The target was isopentenyl-diphosphate Delta-isomerase from a Magnetococcales bacterium.

Target sequence: MEYTHVLLVDQNDQPIGEEEKLAAHQKGLLHRAFSIVVYRQGHQGVEVLLQKRASEKYHCAGQWSNTCCSHPQANQPMESCLTSRLKFEMGITGQQFHFAEKFIYKQPCKGGLTEHEVDHVYLAPFQPSAINPNPNEVEDYTWQPLTKLLDDIPQNPQNYTPWLLDVMKITFNHLQKNNQLKTA

Starting nanobody, numbered sequentially along the chain: QVQLVETGGGLVQTGGSLRLSCKASGRTFSELHYGWFRQAPGKERDFVAKILTNSATITYADSVKGRFTISRDNASNMVYLLMNNLKPEDTAVYYCAAFENPIGAENRPEDYDYWGQGTQVTVSS

Predicted structure:
């Protein structure tokens, strides 16, 4: 699914306009984004579905990320954006999304670009679906125990996207607050 | 616990073909990544090919590109290595291997968690 503009927001996550995607990143403009974390109960506790970003991607190529990230469109409900992008990147359908938390994320990038986002984190307990990654977007996927990720990301940050630790912490806190964490 | 059993090795003439098979059991086949390694006498185990959970994501060692084909069949829990245009330097014990965690993994033997016992391939002049 292709898009050309991002939704600009202020520090309170209120819409203030739109901007062409590249220009927003060249100017470091604050814009809305979303992150999806698909999770399941595994033998060693909660596991999350990670994607490895394809080598052709301009941003964070080859690094492991949460299940899916993208930008909402001004003319679409958030649930439609979540559903469409998860299908586009991972071929996953039939999931229900639960808002967990949002956070402001700012990271310098290659080529003088800057990611500056209010990232809305959504969790989806995995309902059985085929997983068919789009090779233009995703190189590989893996289910990993959430607690192992929380330990590994700080020790091996080069393997992961810069935002993943924050997203995993939000995931952990949300599941803990709702009494959904189990140890094997 | 994953068990891997190779079959299909043997003696073949230069220019010939063989297909190696690897039967996997013990865990969900579709959640593992698989590869083939080979070890010639007196040498280290060398990477040959790797196939990820997405059957379209495949890596070959330079020495076998265009000659060898790795594939997987989730319905039968099988991994295959089709070897065409075999050369005497392909003579080795071939091992099927698998790993669970792809994060930080490369094409090294220490990155693989489970190993078969190997099958001998001998290519005669």
């Amino acid at each position: 699914m292709e898009y050309t503009h991002v939704l600009l927001v202020d520090q309170n996550d209120q819409p203030i306009g739109e901007e062409e995607k590249l220009a927003a990143h060249q100017k470091g403009l604050l814009h809305r984004a979303f992150s999806i974390v698909v999770y399941r109960q595994g033998h060693q506790g909660v596991e999350v579905l990670l994607q490895k970003r394809a080598s052709e991607k301009y941003h964070c190529a080859g690094q492991w990320s949460n299940t899916c990230c993208s930008h909402p469109q001004a003319n679409q409900p958030m649930e439609s954006c979540l559903t469409s992008r998860l299908k586009f990147e991972m071929g996953i359908t039939g999931q229900q999304f639960h808002f967990a938390e949002k956070f402001i994320y700012k990271q310098p990038c290659k080529g003088g670009l800057t990611e500056h986002e209010v990232d809305h984190v959504y969790l989806a307990p995995f309902q059985p679906s085929a997983i068919n990654p789009n090779p233009n977007e995703v190189e590989d996927y893996t289910w990993q125990p959430l607690t192992k990720l929380l330990d590994d990301i700080p020790q091996n940050p080069q393997n992961y996207t810069p935002w993943l630790l924050d997203v995993m912490k939000i995931t952990f806190n949300h599941l803990q607050k709702n009494n959904q964490l189990k140890t094997a | 616990q994953v068990q891997l059993v190779e079959t299909g090795g043997g003696l073949v003439q230069t220019g010939g073909s063989l297909r190696l098979s690897c039967k996997a059991s013990g865990r969900t086949f579709s959640e593992l990544h698989y590869g083939w390694f080979r070890q010639a006498p007196g040498k280290e185990r060398d990477f040959v090919a790797k196939i990820l959970t997405n059957s379209a994501t495949i890596t070959y060692a330079d020495s076998v590109k265009g000659r060898f084909t790795i594939s997987r069949d989730n319905a039968s829990n099988m991994v295959y290595l089709l070897m065409n245009n075999l050369k005497p330097e392909d003579t080795a014990v071939y091992y099927c291997a698998a790993f669970e965690n792809p994060i930080g993994a490369e094409n090294r033997p220490e990155d693989y968690d489970y190993w078969g016992q190997g099958t001998q391939v001998t290519v005669s002049s």

All structures and binding outcomes here were predicted by computer, and none was measured.

The first design changed binder proline 102 to glutamine in CDR3, where the proline rested against target Trp64 and Thr142. Predicted affinity was far lower than for the starting nanobody, which remained the running best. No reliable pose emerged, but a flexible polar side chain was probably a poor substitute for a compact ring that also restrains the loop.

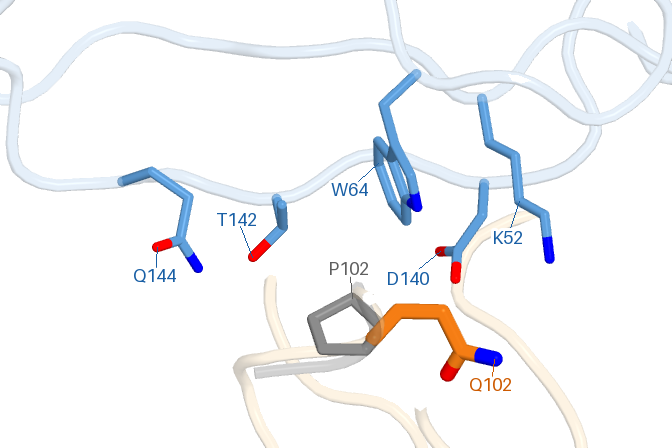
Proline 102 to glutamine near target Trp64, Thr142 and Gln144, with the old side chain gray, the new one orange and target residues blue. Here and below, any dashes link polar atoms that lie close in one sampled model; a bond that most other predictions lack is treated as absent in the text.

In CDR2, binder threonine 57, which hydrogen-bonded to the backbone of target Glu139, was mutated to asparagine. Predicted binding was essentially unchanged, and the mutation was not kept. Asparagine made the same bond, suggesting that either small polar residue could serve.

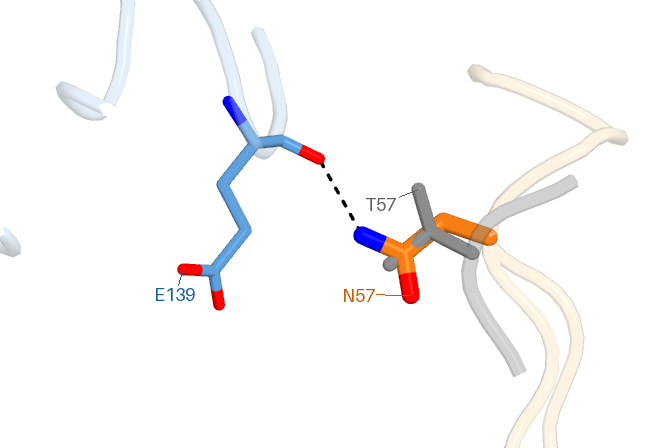
Threonine 57 to asparagine beside target Glu139.

The next mutation was binder histidine 33 to leucine, at a CDR1 position that grazed target Asp140 and Tyr141. This design came out behind the running best in the prediction. Leucine made no lasting contact and, unlike histidine, could offer no hydrogen bond to the nearby carboxylate, which may explain the loss.

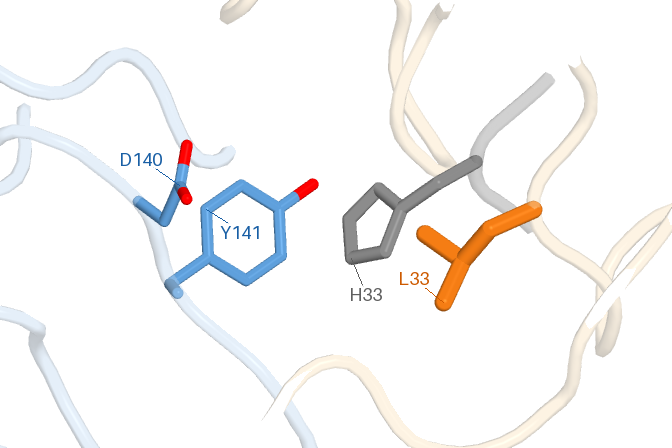
Histidine 33 to leucine near target Asp140 and Tyr141.

Binder asparagine 54, in light contact with target Pro133 from CDR2, was changed to isoleucine. Computed binding went down sharply, and the model could not place the nanobody with confidence. So faint an original contact did not explain this, although a branched hydrophobic residue may have disturbed a turn that suited asparagine.

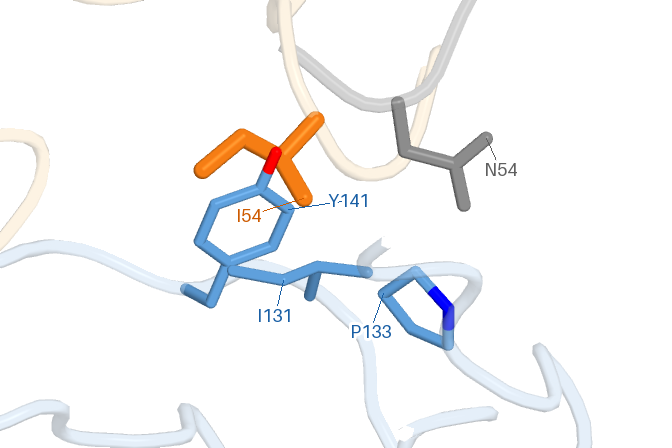
Asparagine 54 to isoleucine, overlaid on the earlier pose near target Ile131, Pro133 and Tyr141.

Another design took binder asparagine 101 to tyrosine, replacing a CDR3 residue that hydrogen-bonded to target Gln144. The modelled interface deteriorated. Tyrosine bonded to target Glu47 and lay against Trp143, Gln144 and Pro145, while binder Ser30 and His33 gained hydrogen bonds. However, binder Thr57 lost its bond, Pro102 left target Trp64, and binder Arg27 approached the like-charged target Arg40. The large ring apparently shifted the nanobody, costing more than its new contacts returned.

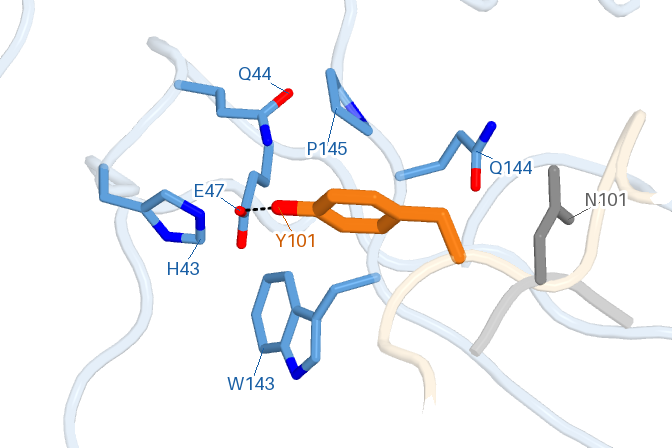
Asparagine 101 to tyrosine among target Glu47, Trp143, Gln144 and Pro145.

Binder isoleucine 103 was mutated to tryptophan at a CDR3 site where it nestled among target Trp64, Thr142, Gln144, Asn159 and Tyr160. Predicted binding was greatly reduced. No dependable pose was found, and the indole was probably too large for the space isoleucine filled.

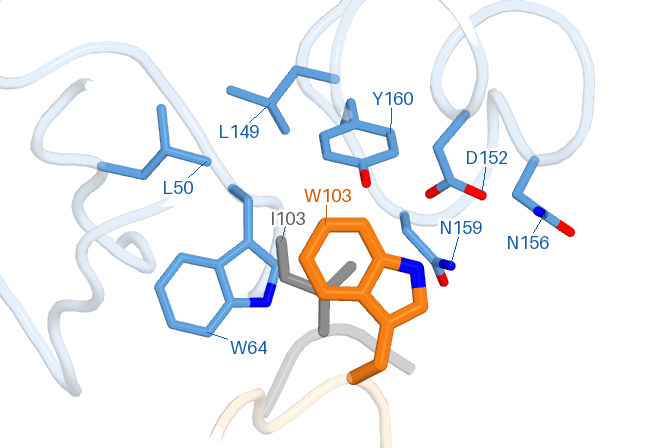
Isoleucine 103 to tryptophan, overlaid on the earlier pose near target Trp64, Asn159 and Tyr160.

The same binder residue, with its contacts to target Trp64, Tyr160 and their neighbours, was next changed from isoleucine 103 to arginine. The design fell far behind in the prediction, again without a settled pose. A long, charged side chain presumably fitted poorly in this partly aromatic site, despite the nearby target Asp152.

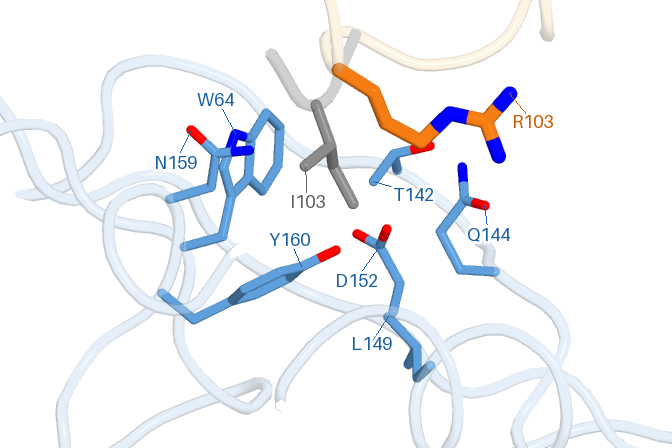
Isoleucine 103 to arginine, overlaid on the earlier pose near target Trp64, Asp152 and Tyr160.

Mutating binder proline 102 to tyrosine put an aromatic ring where proline had met target Trp64 and Thr142. Predicted affinity was much lower, and the binding geometry was left uncertain. Added bulk and the loss of proline's backbone constraint were both plausible causes.

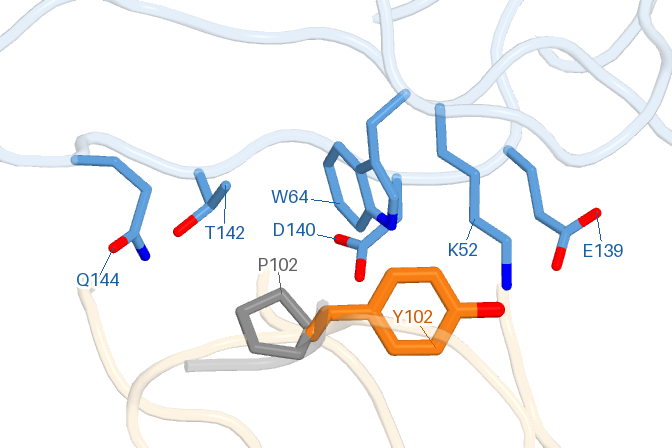
Proline 102 to tyrosine, overlaid on the earlier pose near target Trp64, Asp140 and Thr142.

Binder proline 102 to leucine placed an aliphatic side chain at the same contact with target Trp64 and Thr142. Computed binding dropped steeply, so the starting nanobody was still the running best. No trustworthy pose resulted, and hydrophobicity alone seemed unable to replace proline's shape.

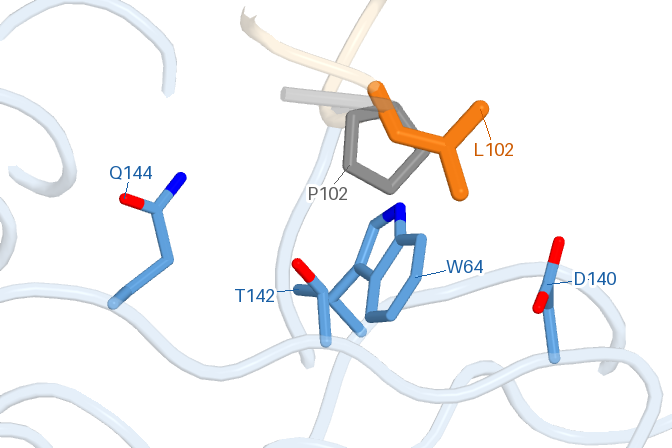
Proline 102 to leucine near target Trp64, Thr142 and Gln144.

Binder threonine 57 to serine removed a methyl group from the residue bonded to the target Glu139 backbone. Predicted binding was improved, and this design became the running best. Serine kept the bond and sat snugly against Glu139, while binder Thr53 gained a backbone hydrogen bond to target Asp140 and binder Asn54 bonded to the backbone of target Val138. A side chain smaller than threonine or asparagine may have let CDR2 settle closer.

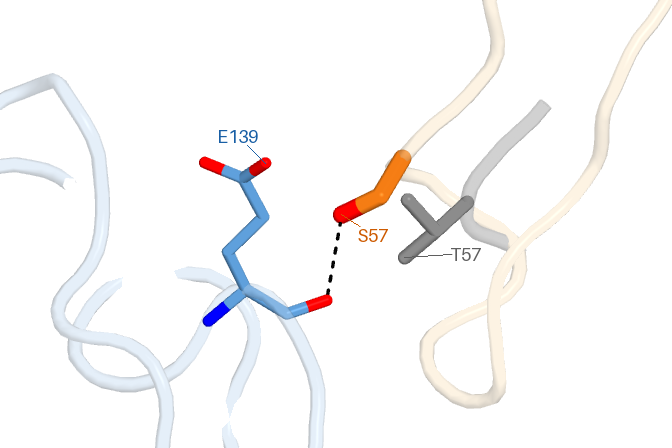
Threonine 57 to serine beside target Glu139.

With Ser57 in place, binder proline 102 to leucine was repeated, the proline still lying against target Trp64 and Thr142. The design came out far behind the running best in the prediction. Leucine touched target Trp64 and Asp140 but not Thr142. Binder Glu31 lost its salt bridge to target Arg40, and binder His33 and Thr53 lost hydrogen bonds to target Asp140. These wider losses suggested that proline helped position the other loops as well.

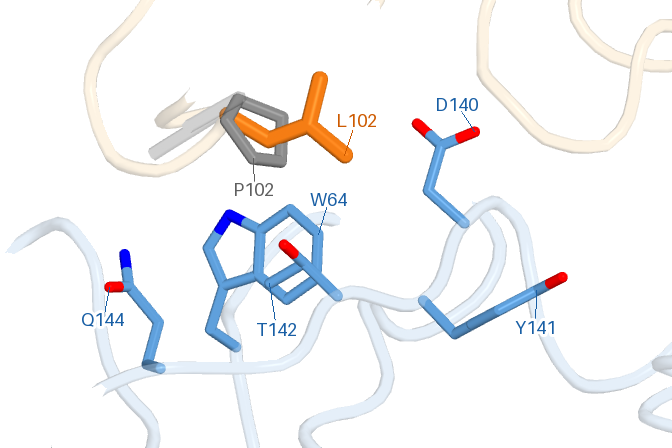
Proline 102 to leucine near target Trp64, Asp140 and Thr142.

In CDR1, binder glutamate 31 was mutated to serine. The glutamate had formed the salt bridge with target Arg40 and leaned on Trp143. Predicted affinity was lower. Serine held no persistent contact, and binder Thr53 came away from target Asp140 and Tyr141. The short side chain seemingly offered nothing in place of glutamate's interactions.

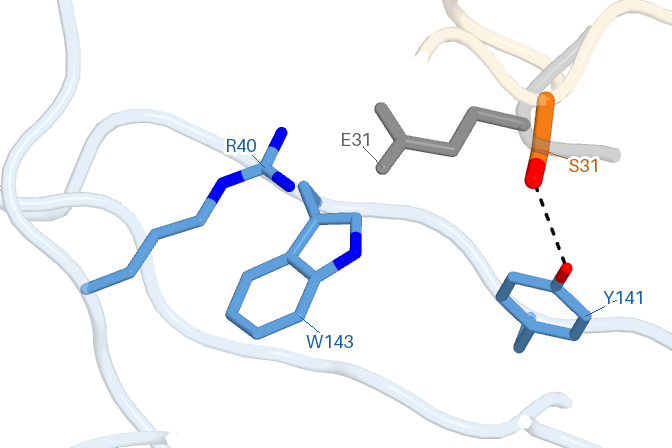
Glutamate 31 to serine near target Arg40, Tyr141 and Trp143.

Binder glutamate 31 to tyrosine exchanged that partner of target Arg40 and Trp143 for an aromatic residue. The modelled interface deteriorated markedly. Tyrosine lay against target Tyr141 and Trp143, but the salt bridge disappeared, along with the contacts that binder Thr53, Asn54 and Ser57 had gained through the mutation at 57. Its bulk may have pushed CDR2 out of place.

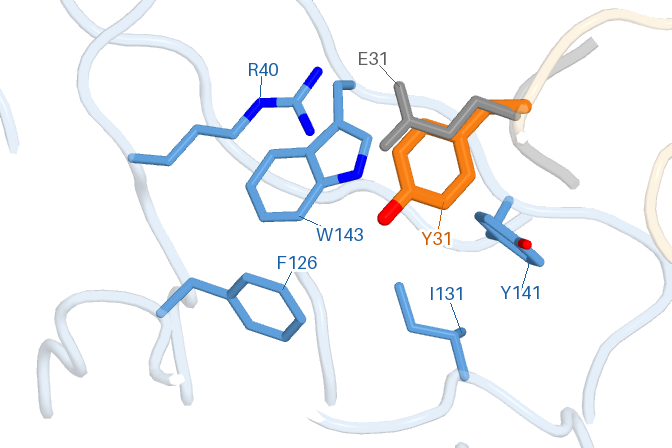
Glutamate 31 to tyrosine near target Arg40, Tyr141 and Trp143.

Binder phenylalanine 99, a CDR3 residue without a consistent target contact, was changed to leucine. Computed binding stayed about level, and the mutation was not carried forward. Leucine also stayed clear of the target. The recently gained contacts of binder Thr53, Asn54 and Ser57 were lost here too, which cast doubt on whether they alone explained the earlier outcomes.

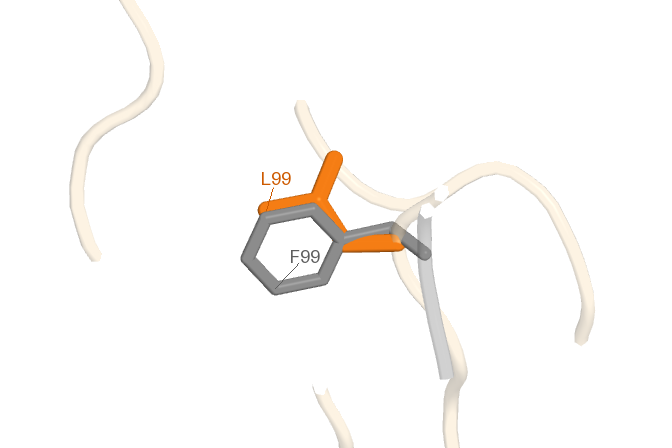
Phenylalanine 99 to leucine, with no target residue close enough to be drawn.

Binder glutamate 31 to proline introduced a rigid ring at the position that had engaged target Arg40 and Trp143. Predicted binding was about the same, so the running best retained glutamate. Proline rested on target Tyr141. Binder Phe29 touched target His43 and bonded through its backbone to Arg40, and binder Ser30 bonded to the backbone of target Trp143. The salt bridge thus appeared replaceable when CDR1 found compensating contacts.

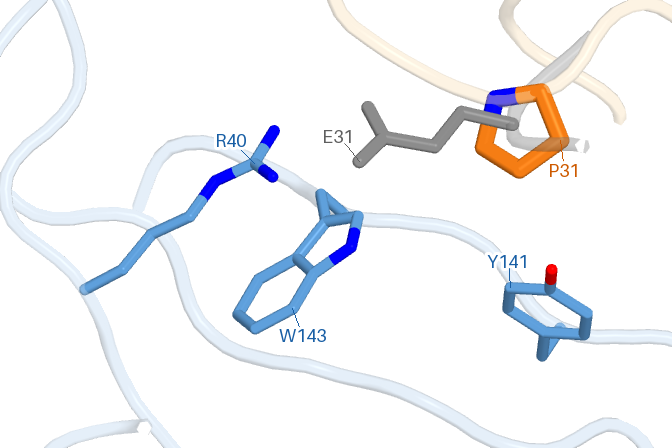
Glutamate 31 to proline near target Arg40, Tyr141 and Trp143.

In CDR2, binder leucine 52 to glycine removed a side chain that had pressed against target Asp140. Computed binding went up, and the mutation was kept. Glycine only brushed Asp140, but binder His33 and Ser57 now lay against that residue and binder Ala56 met target Glu139, although Ser57 lost its hydrogen bond to the Glu139 backbone. Removing hydrophobic bulk beside a carboxylate probably let the surrounding residues close in.

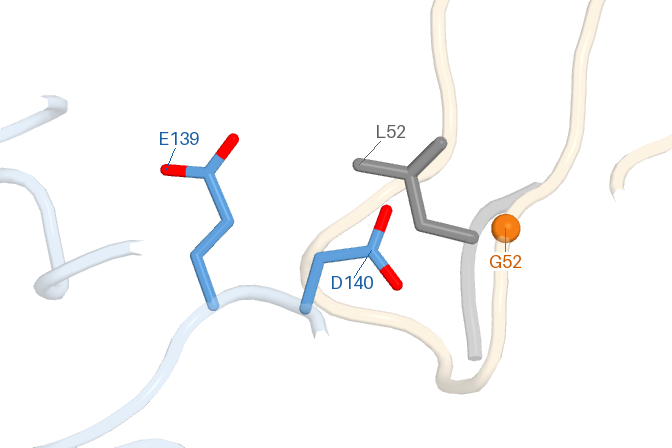
Leucine 52 to glycine near target Glu139 and Asp140.

The best design overall combined threonine 57 to serine with leucine 52 to glycine. It came out far ahead of the starting nanobody in the prediction, with a modelled interface of moderate confidence.

Final sequence: QVQLVETGGGLVQTGGSLRLSCKASGRTFSELHYGWFRQAPGKERDFVAKIGTNSASITYADSVKGRFTISRDNASNMVYLLMNNLKPEDTAVYYCAAFENPIGAENRPEDYDYWGQGTQVTVSS

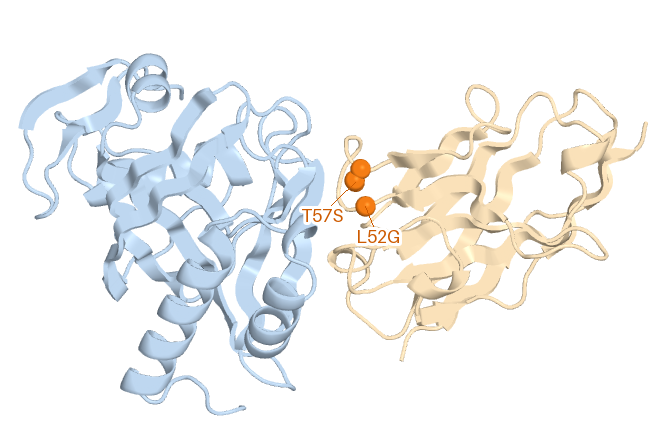
The whole final complex, with the target pale blue, the binder pale orange and side chains that differ from the start as orange spheres.

The predictions favored a binder fitted closely along the target strand from Glu139 to Gln144. In CDR3, they favored binder Pro102 against target Trp64 and Thr142, a compact hydrophobic Ile103 between target Trp64 and Tyr160, and a small polar Asn101 bonded to target Gln144. Around target Glu139 and Asp140, they favored little bulk at binder positions 52 and 57, with binder His33 and Thr53 supplying hydrogen bonds. Near target Arg40, glutamate or proline suited binder position 31.

The changes to avoid, according to the predictions, were replacing binder Pro102, placing large residues at 101 or 103, putting aliphatic residues at 33 or 54, and using serine or tyrosine at 31. Both predicted gains came from making CDR2 side chains smaller.